# Side-chain swaps in a minibinder against very short patch repair endonuclease

The target was a bacterial very short patch repair endonuclease, an enzyme that nicks DNA at T:G mismatches.

Target sequence: MADILTPEQRSYCMSRIQGKDTKPELTVRKIARALGFRYRLHAKSLPGTPDLVFSSRRKVIFVHGCFWHRHSCRYGQVEPKTRREFWLNKLQGNVARDRRNIRNLHRLDWRVLTIWECQTRNPIVLARRLKRFIDAD

Starting binder, 92 residues: DENDEEAIDLKELFVEFVKNLAKYITENFSELSESELKEFLEFMEDIYKKFMKRLSELGDSPAAKKARKIVKKAFKKFAKFMRKLIKKKAKQ

Computed backbone of the complex, before any changes:
Amino acid sequence: MADILTPEQRSYCMSRIQGKDTKPELTVRKIARALGFRYRLHAKSLPGTPDLVFSSRRKVIFVHGCFWHRHSCRYGQVEPKTRREFWLNKLQGNVARDRRNIRNLHRLDWRVLTIWECQTRNPIVLARRLKRFIDAD
Amino acid sequence: DENDEEAIDLKELFVEFVKNLAKYITENFSELSESELKEFLEFMEDIYKKFMKRLSELGDSPAAKKARKIVKKAFKKFAKFMRKLIKKKAKQ
């Protein structure tokens, strides 16, 4: 295979292409379960197919990789090492799509929380953030 | 005291975690594999270590010491419960 991506970039890309449950997403789901919340997964009927859906509360959660969705943290600020213009355009497309999905969800009267990959490292902080969002009126 | 309030809050949160996960696992035991049960135990072991680390950073007041004892006891009980269920699933 041509060395278009770094090993880290390739691994992350393949994870997203497979559409499988990511480690950050699994962590968020387990913490939400530990807080006693019930939820549905990956509602395709909603803009952007949110990772967790709390239907009775009209709330959704997206769990985003910091690199692929260009989070402002150090991990989201990592520049592609090869084919920079191509990959940066692709990453910016992800950001634009994320913004559209959030706007569309707001128009449908859903409240939206984005949990970034880097925000899943500390379970105490994550639990408090989730509880605050899900319990808010 | 802010550190005492934080220690109490952390204790309450951890006990809530144990209670809710034990309930979920009990209610879904027939659908959970041995591997999934091990994953829940490993998850709670990681959570426990992080809670104990944070609690140790809050000092050694009577409230902080009590919170650490309660969290440790709750985790030991949860781990015993989980090992029993894992063993039971392994026999199936």

The site on the target centred on two helical stretches, around Lys30–Leu35 and Pro123–Lys131, where nonpolar side chains lay among lysines and arginines. Helices 1 and 2 of the binder faced it.

All structures were predicted, and every effect on binding was computed from them rather than measured. Each step made swaps in the best binder so far, called the reference.

## 1. Binder positions 20 and 24

With p.Asn20Asp/p.Tyr24Arg, predicted affinity fell sharply. Asn20 had hydrogen-bonded to the target backbone at Ala34 and Leu35, while Tyr24 lay against target Arg33. The variant had no reliable binding mode. Aspartate lacks asparagine's hydrogen-bond donor, and arginine might have repelled Arg33, so either swap could have been responsible.

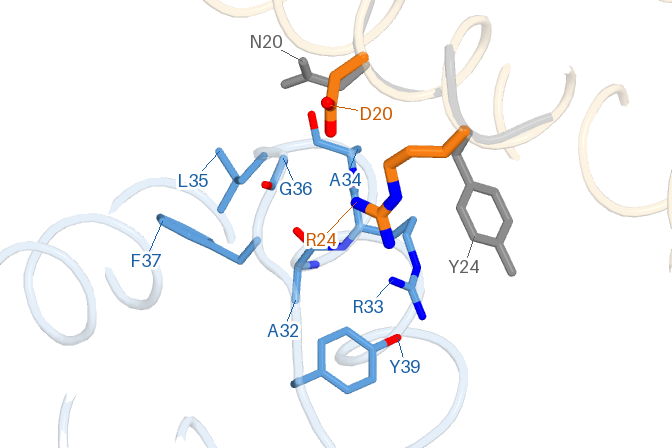
Swaps p.Asn20Asp/p.Tyr24Arg overlaid on the reference pose near target Arg33–Gly36, with old side chains gray, new ones orange and target residues blue. In every panel, a dashed line is a polar contact in that particular model; a bond that most other predictions lack is treated as absent in the text.

## 2. Binder positions 43 and 51

Set against the reference, p.Phe43Met/p.Phe51Asn was predicted to bind far more weakly. On helix 2, Phe43 had covered target Lys30 and Ile31, and Phe51 had met target Ile124. Removing both rings probably cost nonpolar contact, although the variant could not be placed well enough to check.

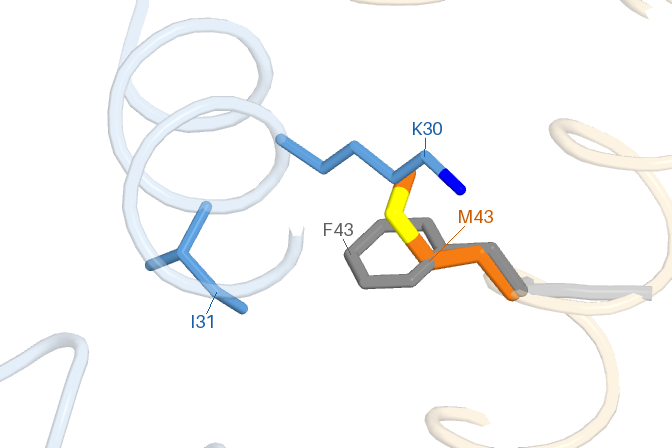
Swap p.Phe43Met overlaid on the reference pose beside target Lys30 and Ile31.

## 3. Binder positions 17 and 50

The p.Phe17Met/p.Lys50Val form gripped the target more tightly in the prediction and became the reference. Val50 kept lysine's contact with target Pro123 and added Ile124, plausibly suiting that nonpolar patch while removing a positive charge from a basic neighbourhood.

Phe17 had reached target Ile31, Ala34, Leu35 and Ala127, whereas Met17 retained only Ala34. Binder Leu21 also lost its hold on target Arg33 and Ala34. These losses did not explain the gain, and neither swap was tested alone.

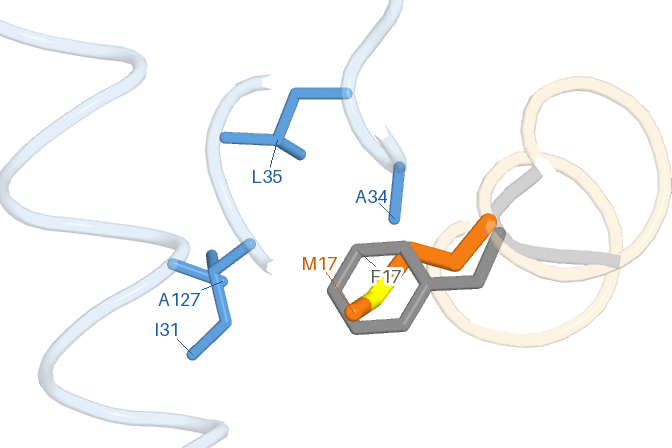
Swap p.Phe17Met beside target Ile31, Ala34, Leu35 and Ala127.

## 4. Binder positions 10 and 39

After p.Leu10Phe/p.Glu39Leu, expected affinity dropped steeply. Leu10 had rested on target Ile124, and Glu39 had grazed target Lys30. No dependable complex emerged. The ring may have fitted poorly where leucine sat, or the loss of an acid near lysine may have mattered.

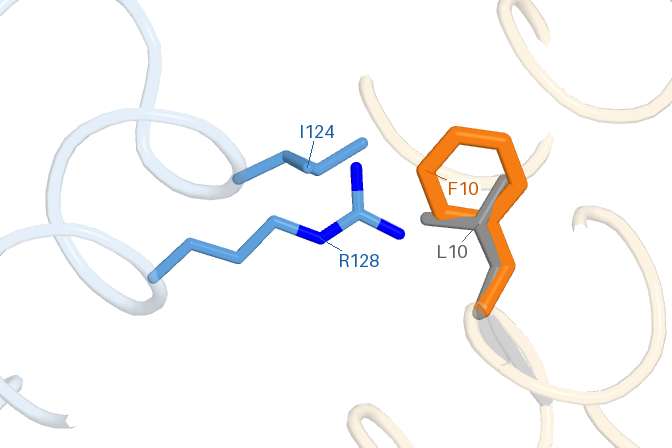
Swap p.Leu10Phe overlaid on the reference pose near target Ile124 and Arg128.

## 5. Binder positions 16 and 20

The p.Glu16Lys/p.Asn20Lys variant was computed to bind much more weakly than the reference. Glu16 had formed a salt bridge with target Lys131, and Asn20 had bonded to the target backbone beside Gly36. The new pose was uncertain, but charge reversal and loss of the short amide were both plausible causes.

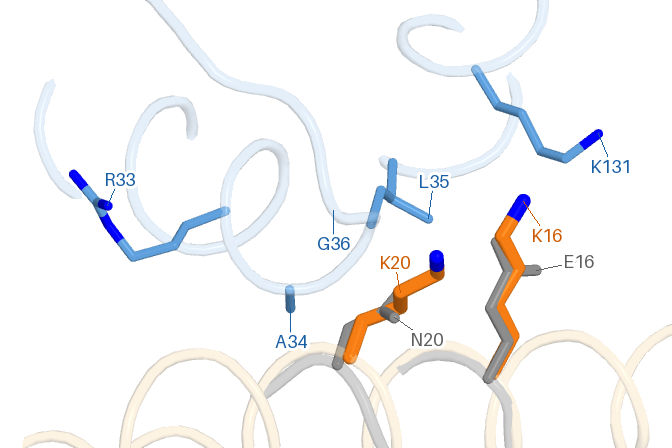
Swaps p.Glu16Lys/p.Asn20Lys near target Arg33–Gly36 and Lys131.

## 6. Binder positions 17 and 50

The p.Met17Leu/p.Val50Ala form had a far looser predicted grip. Met17 had touched target Ala34, and Val50 had spanned target Pro123 and Ile124. Alanine was perhaps too short for that span, and branched leucine may have fitted differently from methionine. Without a trustworthy pose, both ideas remained conjecture.

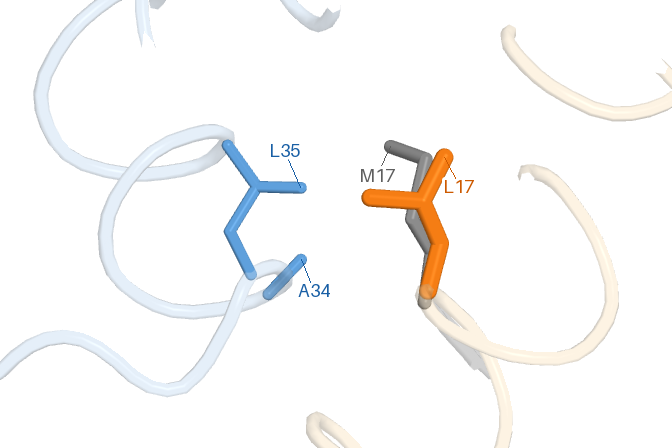
Swap p.Met17Leu beside target Ala34 and Leu35.

## 7. Binder positions 6 and 24

With p.Glu6Ile/p.Tyr24Phe, modelled affinity decreased greatly, and the binder's placement became doubtful. Isoleucine could not reproduce the salt bridge from Glu6 to target Arg128. Phenylalanine preserved the ring that had lain against target Arg33 but lacked its hydroxyl, whose importance remained unresolved.

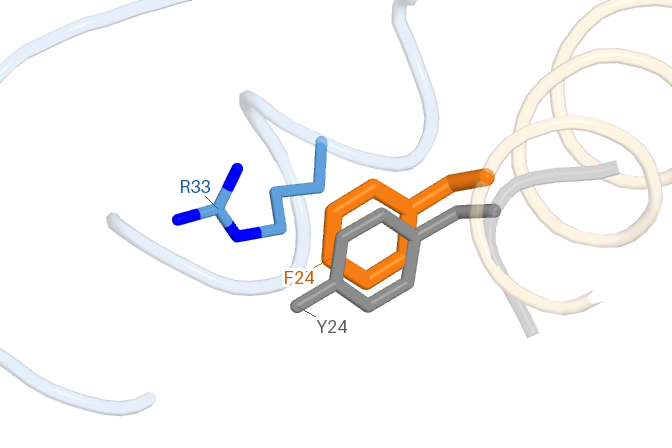
Swap p.Tyr24Phe beside target Arg33.

## 8. Binder positions 9 and 54

Compared with the reference, p.Asp9Lys/p.Arg54Val was predicted to bind more weakly. Lys9, like Asp9 in this reference, only brushed target Arg128, and Val54 met target Ile124 as arginine had. The contacts therefore offered little explanation, although a positive charge near Arg128 may have been unfavourable.

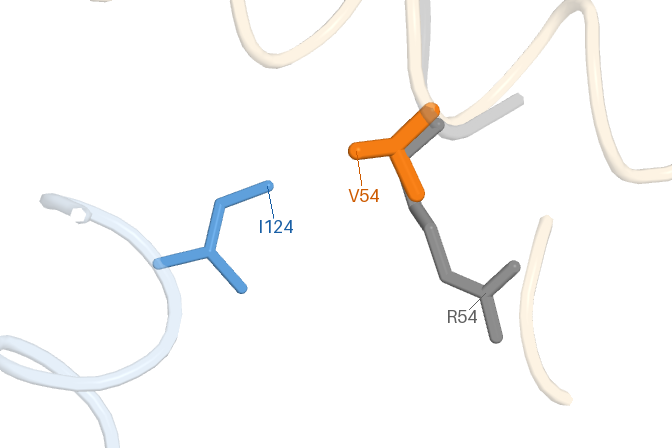
Swap p.Arg54Val beside target Ile124.

## 9. Binder positions 6 and 16

The p.Glu6Ser/p.Glu16Asp form held the target less tightly in the model. Ser6 lost the salt bridge to target Arg128 and found no lasting partner. Asp16 lost the bridge to target Lys131 and merely skimmed target Ala34. Since aspartate kept the charge, its shorter reach probably broke that pairing.

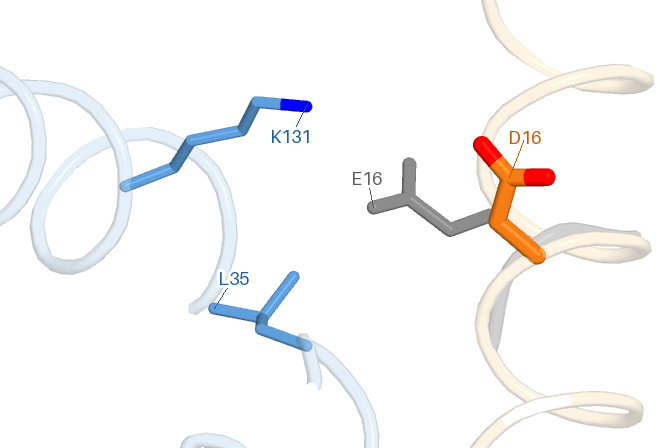
Swap p.Glu16Asp near target Leu35 and Lys131.

## 10. Binder positions 13 and 17

Following p.Leu13Glu/p.Met17Leu, predicted affinity fell a long way, leaving no credible pose. Leu13 had made light contact with target Leu35, Ala127 and Arg128, a partly nonpolar setting that might not accept a carboxylate. However, Leu17 again replaced the methionine beside target Ala34, and it had also featured in the decline at step 6.

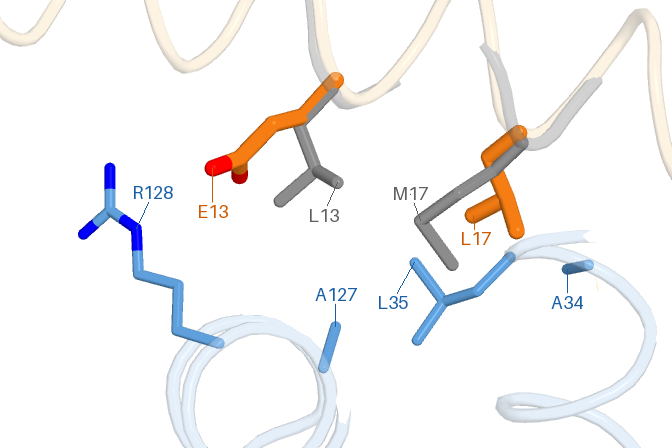
Swaps p.Leu13Glu/p.Met17Leu overlaid on the reference pose near target Ala34, Leu35, Ala127 and Arg128.

## 11. Binder positions 6 and 10

The p.Glu6Ile/p.Leu10Met variant was expected to bind far more weakly than the reference and could not be positioned reliably. The acid that paired with target Arg128 was again removed. Methionine kept position 10 nonpolar, but may not have matched leucine's fit against target Ile124.

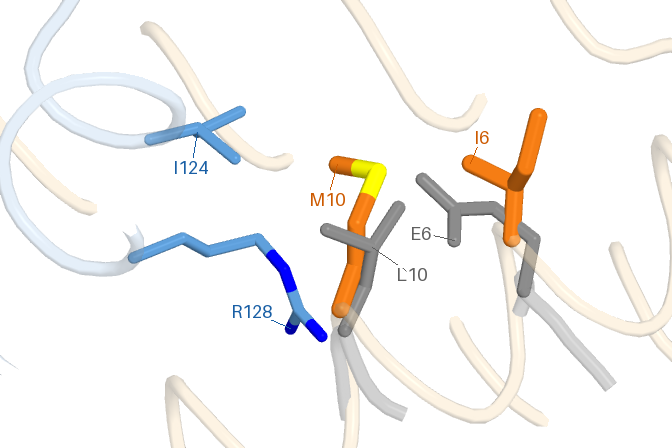
Swaps p.Glu6Ile/p.Leu10Met near target Ile124 and Arg128.

## 12. Binder positions 13 and 51

The p.Leu13Phe/p.Phe51Ser form lost much of its computed grip, and its orientation was unresolved. A ring at position 13 might have crowded target Leu35 and Ala127. Serine, like asparagine in step 2, put a small polar group where Phe51 had covered target Ile124.

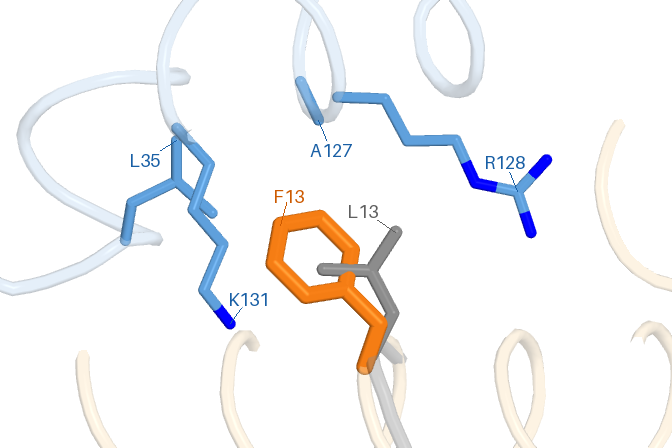
Swap p.Leu13Phe overlaid on the reference pose near target Leu35, Ala127, Arg128 and Lys131.

## 13. Binder positions 6 and 43

With p.Glu6Ile/p.Phe43Tyr, expected affinity was much lower, and no convincing complex formed. Tyrosine added a hydroxyl to the ring that had met target Lys30 and Ile31. Yet every variant lacking Glu6 had fared worse, so losing the bridge to target Arg128 may have been enough.

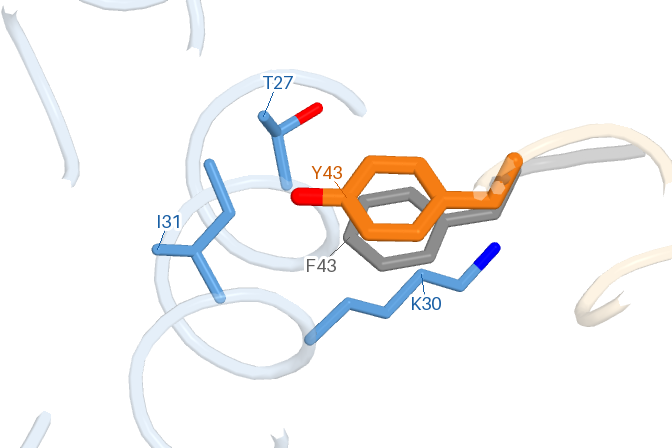
Swap p.Phe43Tyr near target Thr27, Lys30 and Ile31.

## 14. Binder positions 17 and 20

Beside the reference, p.Met17Ile/p.Asn20Leu was a far weaker binder in the prediction, with no settled pose. Isoleucine introduced branching next to target Ala34. Leucine resembled asparagine in size but could not hydrogen-bond to the target backbone at Ala34 and Leu35. Together with steps 1 and 5, this suggested that the amide mattered.

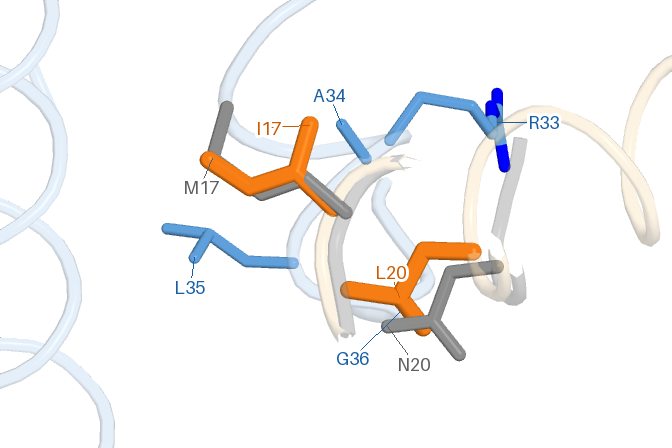
Swaps p.Met17Ile/p.Asn20Leu overlaid on the reference pose near target Arg33–Gly36.

## 15. Binder positions 21 and 40

The p.Leu21Tyr/p.Phe40His form was modelled as gripping more tightly and became the reference. Leu21 had only grazed target Arg33, whereas Tyr21 lay against target Lys30, Arg33 and Ala34. Aromatic rings can rest on the long side chains of lysine and arginine. His40, like Phe40, scarcely reached target Lys30, so tyrosine seemed the likelier contributor, though it was not tested alone.

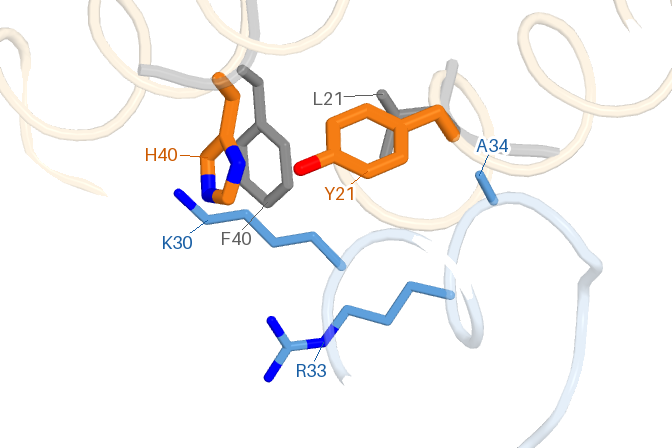
Swaps p.Leu21Tyr/p.Phe40His near target Lys30, Arg33 and Ala34.

## 16. Binder positions 30 and 39

With p.Ser30Asp/p.Glu39Asp, predicted affinity stayed about the same, and the reference was retained. Neither serine nor aspartate at binder position 30 kept contact with the target. Asp39 gained a salt bridge to target Lys30, which Glu39 had not engaged in this reference. Exposed ion pairs compete with water, which may explain the lack of net benefit.

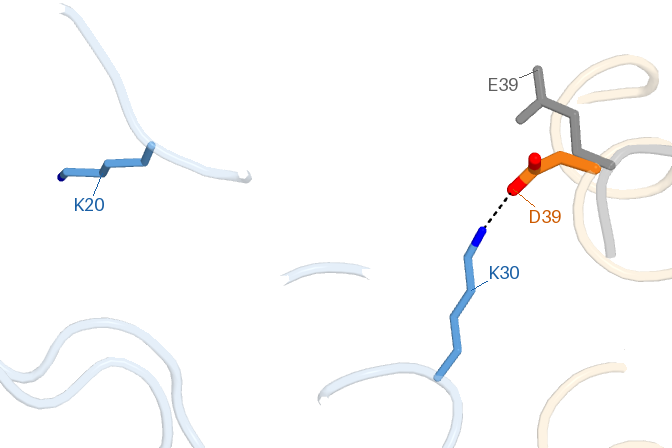
Swap p.Glu39Asp near target Lys20 and Lys30.

## The final design and what the target wanted

The best design came from step 15. It carried p.Phe17Met/p.Leu21Tyr/p.Phe40His/p.Lys50Val and was predicted to bind far better than the starting binder, with a confidently modelled interface.

Final sequence: DENDEEAIDLKELFVEMVKNYAKYITENFSELSESELKEHLEFMEDIYKVFMKRLSELGDSPAAKKARKIVKKAFKKFAKFMRKLIKKKAKQ

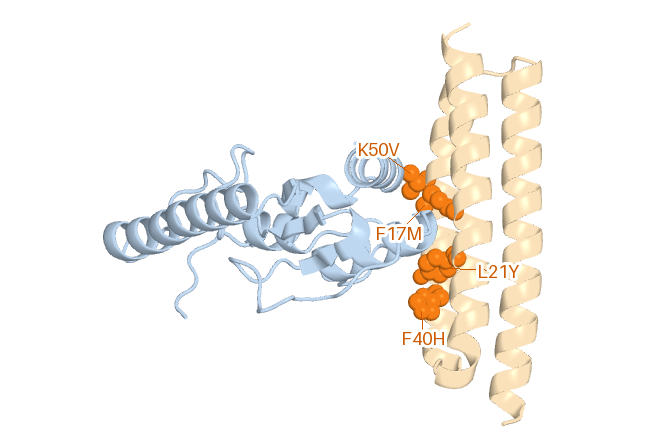
The final complex, with the target pale blue, the binder pale orange and side chains differing from the start shown as orange spheres.

Because swaps came in pairs, individual preferences remained inferences. The predictions favoured nonpolar cover for target Pro123 and Ile124, supplied by binder Leu10, Ile47, Val50 and Phe51, with Arg54 alongside. They favoured binder rings at Tyr21, Tyr24 and Phe43 over the target's Lys30–Ala34 stretch, together with flexible Met17 beside target Ala34 and the Asn20 amide against the target backbone.

Around this core, the models favoured acids able to reach the target's basic residues. Binder Glu6 and Asp9 paired with target Arg128, and Glu16 with target Lys131. The final model also paired binder Glu27 with target Arg38 and binder Glu42 with target Lys20, although neither position was varied.

The predictions argued against removing or shortening Glu6 and Glu16, placing lysine at binder position 9 or 16, replacing Asn20 or Leu13, putting leucine or isoleucine at 17, and exchanging Phe51 for a small polar residue.